# Side-chain swaps in a nanobody against a Novosphingobium helix-turn-helix protein

The target is an HTH cro/C1-type domain-containing protein from Novosphingobium, possibly a single domain of it: METAPTRYEALQQVAARFPSQQAMADAFGVSQPTIWRWLNQAKQIPPTFALLAESLTGISRHHLRPDIYPPEIPAAPARFCGVDHTGPLVAFNRGAALRDGASV

The starting binder is a nanobody, numbered sequentially along its chain: DVQLQESGGGLVQAGGSLRLSCAASGSSISDMISGWWRQAPGKEREFVARIFSGGDTNLADSVKGRFTISIDSAENTLALQMNRLKPEDTAVYYCFAYRNRLYWGQGTQVTVSS

Predicted complex (target, then binder):
Amino acid sequence: METAPTRYEALQQVAARFPSQQAMADAFGVSQPTIWRWLNQAKQIPPTFALLAESLTGISRHHLRPDIYPPEIPAAPARFCGVDHTGPLVAFNRGAALRDGASV
Amino acid sequence: DVQLQESGGGLVQAGGSLRLSCAASGSSISDMISGWWRQAPGKEREFVARIFSGGDTNLADSVKGRFTISIDSAENTLALQMNRLKPEDTAVYYCFAYRNRLYWGQGTQVTVSS
């Protein structure tokens, strides 16, 4: 059983999946100083990159930006439909959004 | 415009092996970040493996030591070698490739029977 990483720990995990900050910058289409600022100043990934980071690395958007993508609530959603906020529409087969890329 | 087509899925007994292929057209897959995600019915999608354009790989802990990801530049294909398959590996496997945009294949079914 693992505790959830902080936003900073999640960003560090994303960065560890790349061979260098320059390689990460190239992948995200930003400058290497921008990656440095994420890691050393902001200590979190910008929201616009969270979905891409998840897709490329498997590091969950819910760990990277829980303020934007709240952790899923496992309670019985049918009984409490109005309180089931699982974040953006992201599902391979359930929302058909993955193939579009628009929801992810 | 990149198109991805998976193949190699099927039914296999536990302990067996399968090799998935993802054929890319429209760009060289060796210049992209590419990999695999999977989704079992009723479950959330799960990262499986990624290979970086420079050759570095990353695999999910659940498949490390059993799965290998590789690129065949001559055939412009991404491959996932799956060994010692378990019933929990049953899923639809989707390849992805990224360079400025994220592209997905349509998926290939892998079913592992006990």
């Amino acid at each position: 059983m693992e505790t959830a990483p902080t936003r900073y720990e999640a960003l560090q995990q994303v960065a560890a999946r790349f061979p260098s900050q320059q390689a990460m910058a190239d992948a995200f289409g930003v400058s290497q100083p921008t990656i440095w600022r994420w890691l050393n100043q902001a200590k979190q990934i910008p929201p616009t990159f969270a979905l891409l980071a998840e897709s490329l690395t498997g590091i969950s958007r819910h760990h990277l930006r829980p303020d934007i993508y709240p952790p899923e609530i496992p309670a019985a959603p049918a009984r409490f439909c109005g309180v089931d906020h699982t974040g953006p529409l992201v599902a391979f087969n359930r929302g058909a959004a993955l193939r579009d890329g628009a929801s992810v | 415009d990149v198109q991805l087509q998976e193949s190699g899925g099927g039914l296999v007994q536990a302990g067996g092996s399968l090799r998935l292929s993802c054929a890319a057209s429209g760009s060289s897959i060796s210049d992209m970040i590419s990999g695999w995600w999977r989704q079992a019915p009723g479950k959330e999608r799960e990262f499986v493996a990624r290979i970086f354009s420079g050759g570095d790989t990353n695999l999910a802990d659940s498949v490390k030591g059993r799965f290998t990801i590789s690129i065949d530049s001559a055939e412009n294909t991404l491959a996932l070698q799956m060994n010692r398959l378990k019933p929990e590996d049953t899923a639809v496997y989707y390849c992805f490739a990224y360079r400025n945009r994220l592209y997905w294949g349509q998926g290939t079914q892998v079913t592992v029977s006990s």

The site centres on a helical stretch of the target, Glu54 to Thr57, and the following Gly58. The nanobody's framework residues Trp37 and Phe47 lie against it, and its Arg45 forms a salt bridge with Glu54. The binder's CDR2 loop reaches the target's Arg17, Phe18 and Pro19, while CDR3 meets Ala27, Leu52 and Leu56.

All structures here are computed, and each change in binding reflects how a structure prediction model rates that variant's interface, with nothing measured. Every trial starts from the best design so far, called the working design, and is compared with it.

## Trial 1: L102T

With L102T in CDR3, the modelled interaction gets much weaker. The binder's Leu102 only grazes the target's Ser55, yet with the shorter, more polar threonine the model finds no reliable docking. So light a contact does not explain the loss.

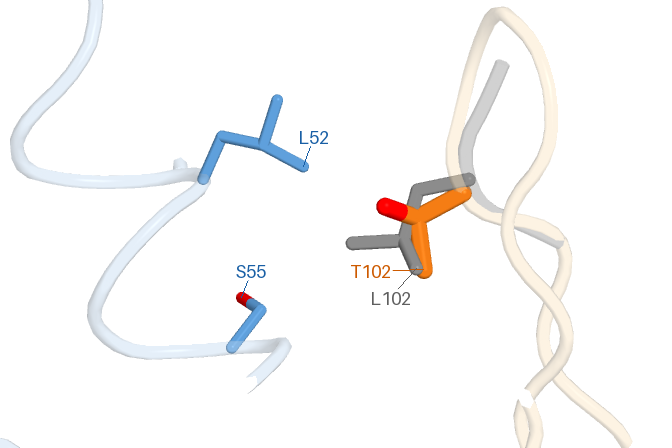
L102T laid onto the earlier pose near target Leu52 and Ser55, with the old side chain gray, the new one orange and target residues blue. Only one of the repeated predictions is pictured each time, with dashes for its possible hydrogen bonds; the text goes by what most predictions agree on, which may be fewer bonds.

## Trial 2: F52Y

F52Y in CDR2 weakens the modelled interaction sharply. The binder's Phe52 rests against the target's Phe18, Pro19 and Ala23, whereas the tyrosine variant has no trustworthy pose. The added hydroxyl may be hard to fit into this nonpolar patch.

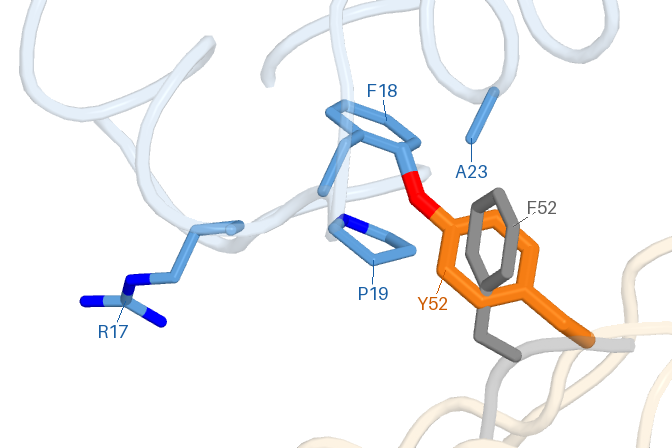
F52Y beside target Arg17, Phe18, Pro19 and Ala23.

## Trial 3: I33Y

After I33Y in CDR1, the modelled interaction is far weaker. The binder's Ile33 sits just within reach of the target's Phe18, Ala27 and Leu56. Tyrosine could in principle close that gap, but the placement becomes uncertain, suggesting too little room for a ring.

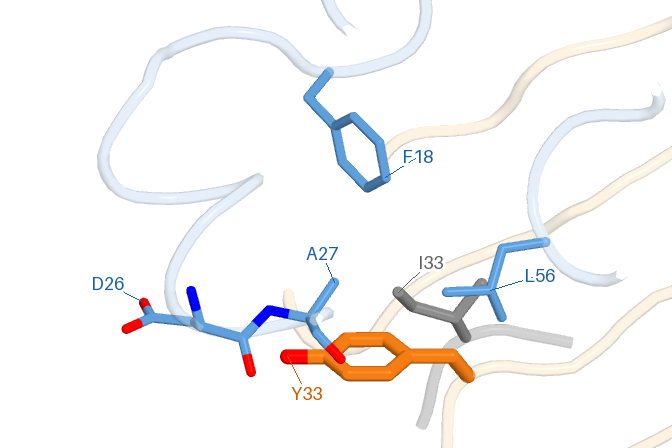
I33Y among target Phe18, Asp26, Ala27 and Leu56.

## Trial 4: Y98W

The CDR3 swap Y98W makes the modelled interaction much weaker. The binder's Tyr98 lies against the target's Ala27, Leu52 and Leu56 and hydrogen-bonds to the Ala27 backbone. Tryptophan is broader and lacks the hydroxyl, and either difference could be why no convincing complex emerges.

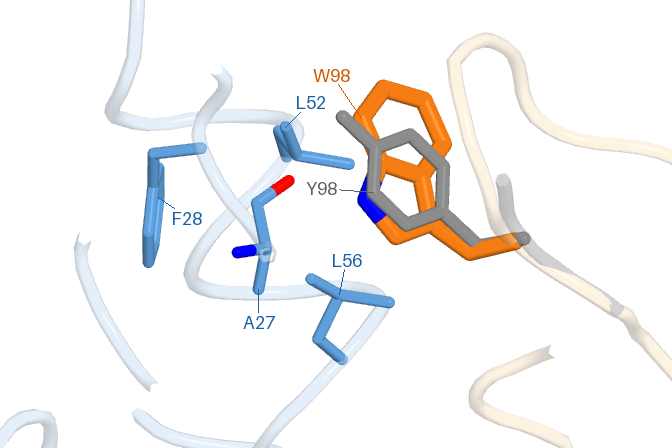
Y98W laid onto the earlier pose near target Ala27, Phe28, Leu52 and Leu56.

## Trial 5: F96S

The modelled interaction weakens greatly with F96S, also in CDR3. The binder's Phe96 presses on the target's Leu56, a pairing that shields both from water. Serine is probably too small and polar to do this, and the model no longer places the nanobody with confidence.

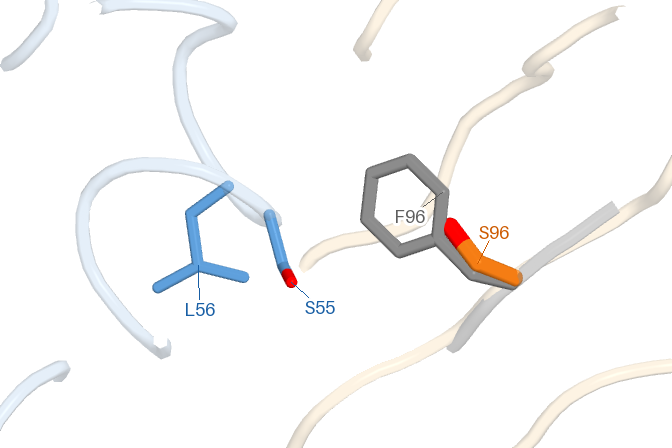
F96S laid onto the earlier pose beside target Ser55 and Leu56.

## Trial 6: Y98F

Y98F leaves the modelled interaction far weaker. Phenylalanine keeps the ring of the binder's Tyr98 but has no hydroxyl to offer the target's Ala27 backbone, and the docking becomes unreliable. The starting pose may depend on that hydrogen bond.

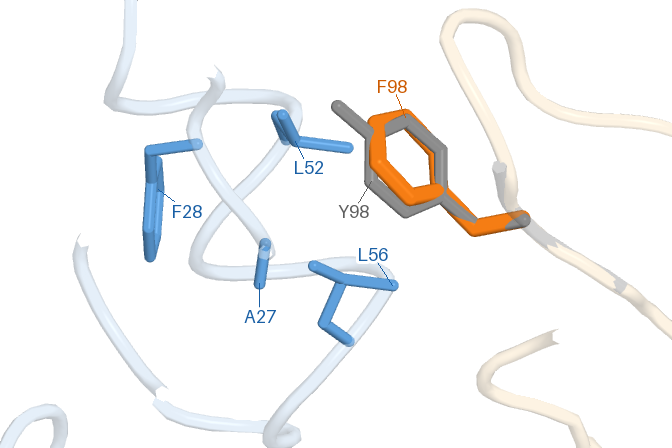
Y98F laid onto the earlier pose near target Ala27, Phe28, Leu52 and Leu56.

## Trial 7: F96Y

With F96Y, the modelled interaction becomes much weaker. A ring is still available to cover the target's Leu56, yet no dependable pose results. Burying a hydroxyl costs it its bonds to water, which may be the difficulty here. The working design is still the starting sequence.

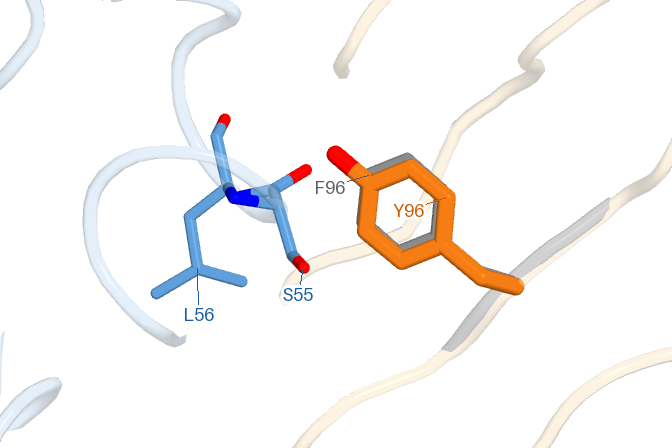
F96Y laid onto the earlier pose beside target Ser55 and Leu56.

## Trial 8: F52I

F52I makes the modelled interaction stronger. Isoleucine keeps phenylalanine's contacts with the target's Phe18 and Pro19 and gives up Ala23. The pose shifts, bringing the binder's Asp56 against Pro19 and its Trp104 against the target's Pro88 and Leu89, while its Tyr98 loses the hydrogen bond to Ala27.

The smaller side chain seems to let the nanobody settle differently, so the gain may arise away from the swap itself. F52I enters the working design.

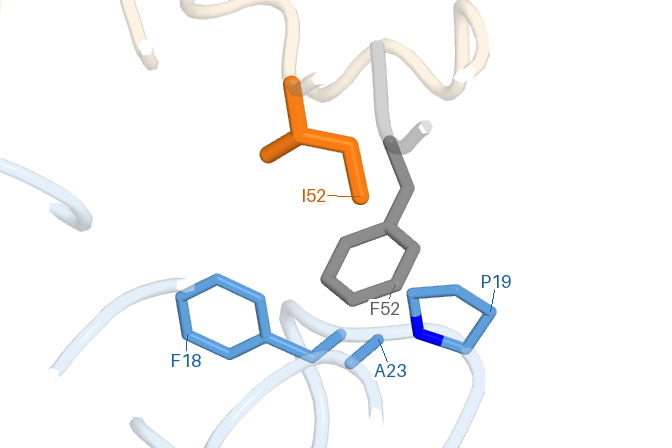
F52I beside target Phe18, Pro19 and Ala23.

## Trial 9: I33F, R50F and I52L

When I33F, R50F and I52L are made together, the modelled interaction gets far weaker. Beforehand, the binder's Ile33 rests on the target's Ala27 and Leu56, its Arg50 in CDR2 hydrogen-bonds to the Arg17 backbone, and its Ile52 meets Phe18 and Pro19. The variant adds ring bulk, removes a hydrogen-bond donor and has no credible pose. The loss cannot be assigned to any one swap.

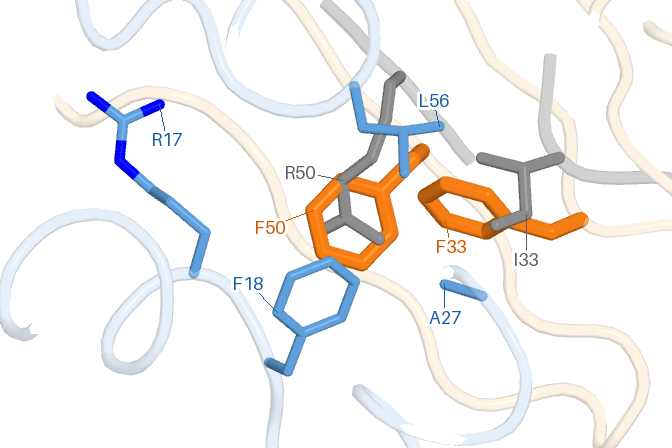
I33F and R50F near target Arg17, Phe18, Ala27 and Leu56.

## Trial 10: I52S

The modelled interaction grows stronger with I52S. Where isoleucine lies against the target's Phe18 and Pro19, serine only brushes Phe18. As the pose adjusts, the binder's Arg50 comes to rest on Phe18 and Leu56 and gains a hydrogen bond to the Leu56 backbone, although its Trp104 leaves the target's Leu89.

A closer fit of Arg50 plausibly outweighs the packing given up at position 52. The working design now carries Ser52.

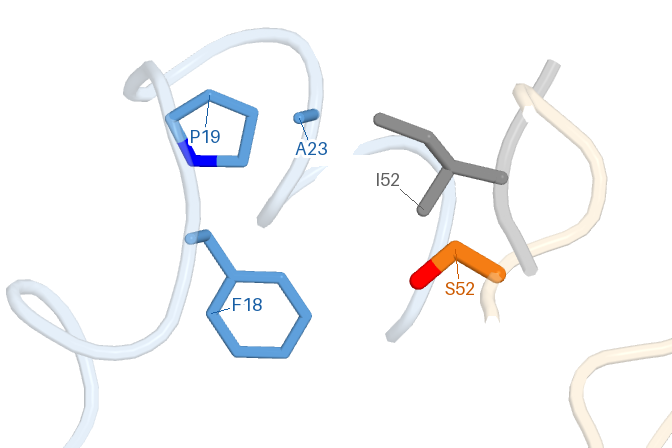
I52S beside target Phe18, Pro19 and Ala23.

## Trial 11: R50W

R50W weakens the modelled interaction drastically. The binder's Arg50 hydrogen-bonds to the backbone at the target's Arg17 and Leu56 while lying against Phe18 and Leu56. Tryptophan offers ample nonpolar surface but probably cannot reproduce those bonds with its rigid ring, and the model cannot settle on a complex.

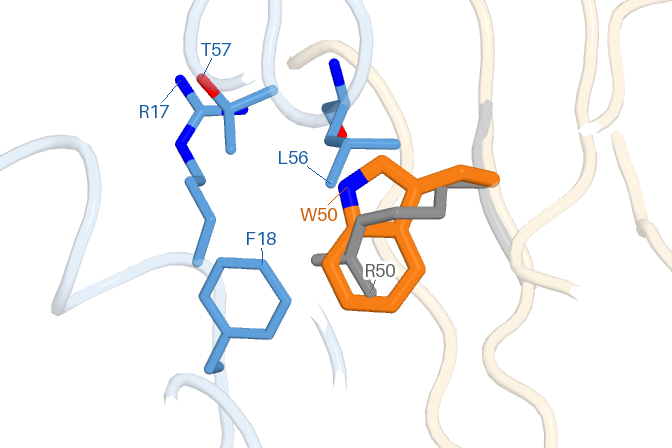
R50W laid onto the earlier pose near target Arg17, Phe18, Leu56 and Thr57.

## Trial 12: R50V

Under R50V, the modelled interaction is much weaker. Valine has neither the reach of the binder's Arg50 nor a side-chain donor for the target's backbone, and its docking is uncertain. Since large and small replacements both fare badly, arginine's hydrogen bonding is the likely requirement.

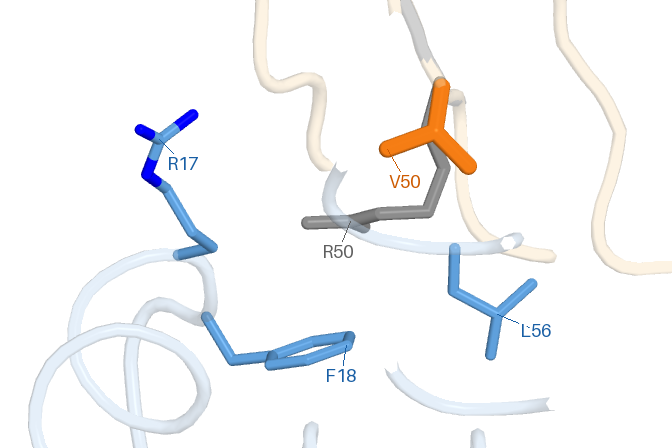
R50V laid onto the earlier pose near target Arg17, Phe18 and Leu56.

## Trial 13: N58M

With N58M in CDR2, the modelled interaction gets far weaker. The binder's Asn58 touches the target's Arg17 and hydrogen-bonds to it. Methionine, in a shifted pose, keeps the packing and adds Thr57 but loses the bond. That exchange is the visible change, though it may not account for so large a drop.

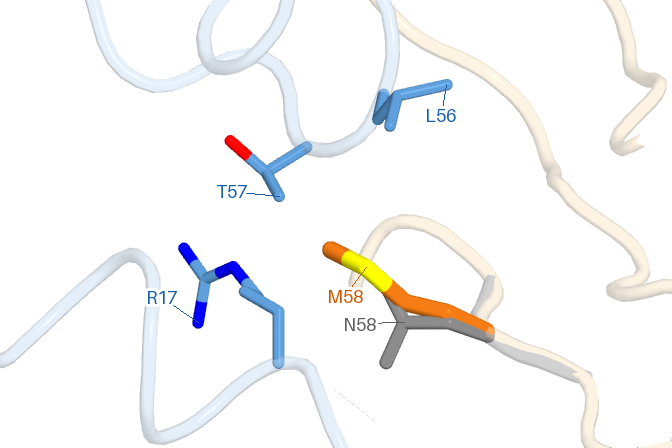
N58M near target Arg17, Leu56 and Thr57, with the old binder laid onto the new pose.

## Trial 14: S52L, S53K and N58L

Combining S52L, S53K and N58L in CDR2 makes the modelled interaction stronger. The binder's Leu52 sits against the target's Phe18, which serine only skims, and its Arg50 comes off Phe18 as the pose moves. Position 53 makes no lasting target contact as either serine or lysine. The binder's Leu58 trades asparagine's hydrogen bond for packing on the target's Arg17 and Thr57.

Methionine reaches the same residues in trial 13, so these contacts do not explain the gain, and the hydrogen bond is evidently dispensable in this combination. Leucine's branched shape or the accompanying swaps may matter, but none is tested alone. All three are carried forward.

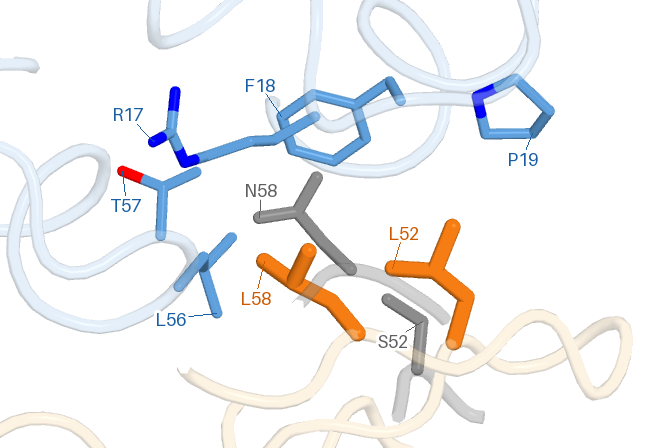
N58L and S52L near target Arg17, Phe18, Pro19, Leu56 and Thr57.

## Trial 15: L52R

L52R makes the modelled interaction much weaker. The binder's Leu52 lies on the target's Phe18, and with arginine no reliable pose remains. A long, charged side chain probably suits this nonpolar patch poorly, in keeping with its apparent preference for compact, uncharged residues.

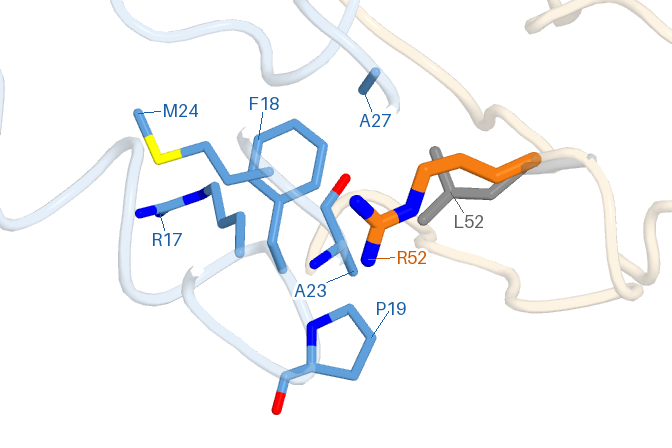
L52R laid onto the earlier pose near target Arg17, Phe18, Pro19, Ala23, Met24 and Ala27.

## Trial 16: F96Y

On the present working design, F96Y gives a weaker modelled interaction. Tyrosine keeps phenylalanine's contact with the target's Leu56 and adds a hydrogen bond to the Ser55 backbone. The pose shifts, and the binder's Leu102 meets the target's His85.

The drop is smaller than in trial 7, but the added contacts do not explain it. The new bond may fail to repay the cost of burying a hydroxyl, and Phe96 stays.

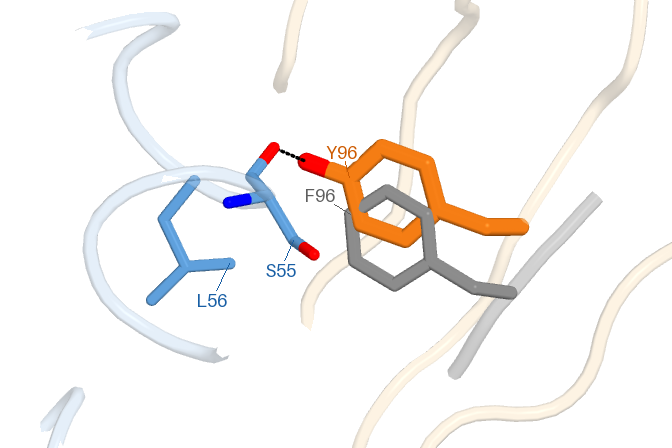
F96Y beside target Ser55 and Leu56.

## Trial 17: Y98F

Y98F leaves the modelled interaction essentially unchanged. Either ring rests on the target's Leu52, although the pose moves. In trial 6 the binder's Tyr98 has a hydrogen bond to the target's Ala27 to lose, but that bond is now absent, which probably makes the hydroxyl expendable. The working design keeps Tyr98.

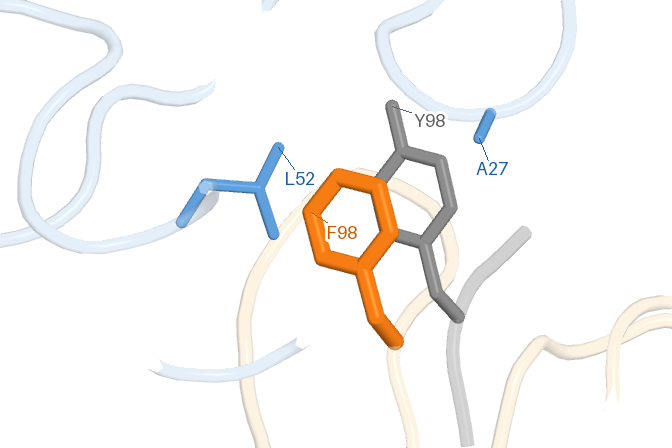
Y98F near target Ala27 and Leu52.

## Trial 18: R101M

The modelled interaction holds about steady with R101M in CDR3. Neither arginine nor methionine has a persistent contact with the target. A shift in pose breaks the salt bridge between the binder's Arg45 and the target's Glu54, but also separates the like charges of the binder's Glu44 and the target's Glu72. These effects may offset each other, and the swap is not kept.

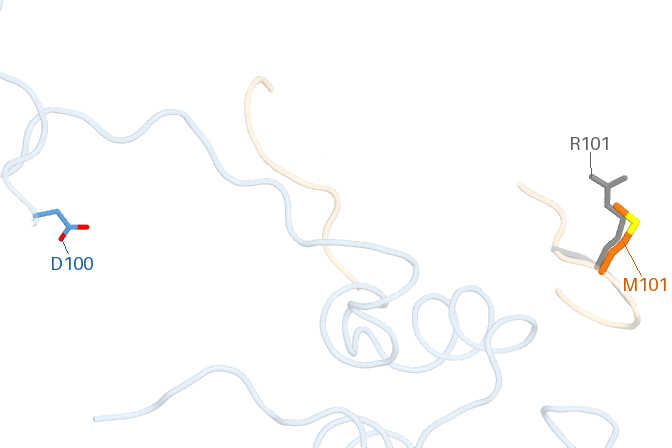
R101M with target Asp100.

## The final design

The best design is the one from trial 14: DVQLQESGGGLVQAGGSLRLSCAASGSSISDMISGWWRQAPGKEREFVARILKGGDTLLADSVKGRFTISIDSAENTLALQMNRLKPEDTAVYYCFAYRNRLYWGQGTQVTVSS

It differs from the start by F52L, S53K and N58L. Its modelled interaction is far stronger, and the interface is predicted with confidence.

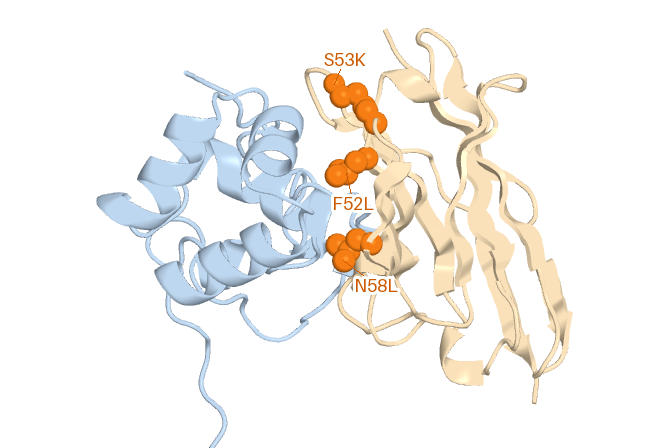
The whole final complex, with the target pale blue, the binder pale orange and side chains that differ from the start as orange spheres.

## What this target wants from a binder

The predictions favor nonpolar cover around the target's Leu56, supported by hydrogen bonds to its backbone. The binder's Ile33, Phe47, Arg50 and Phe96 all meet Leu56, with Arg50 bonding to the backbone there and at Arg17. Alongside, the binder's Trp37 bonds to the Ser55 backbone and its Arg45 pairs with Glu54, though neither is tested by a swap.

In CDR2, the model favors arginine at 50 and a compact, uncharged residue at 52, facing the target's Phe18. Leucine at 58 is supported only in company with Leu52 and Lys53. In CDR3, it favors phenylalanine at 96, leucine at 102, and tyrosine at 98, where phenylalanine serves equally once the bond to the target's Ala27 is gone.

The predictions weigh against rings at binder position 33, nonpolar replacements for Arg50, tyrosine or arginine at 52, and hydroxyl-bearing residues at 96. Methionine at 58, tryptophan at 98 and threonine at 102 also fare poorly, each in the one setting tried.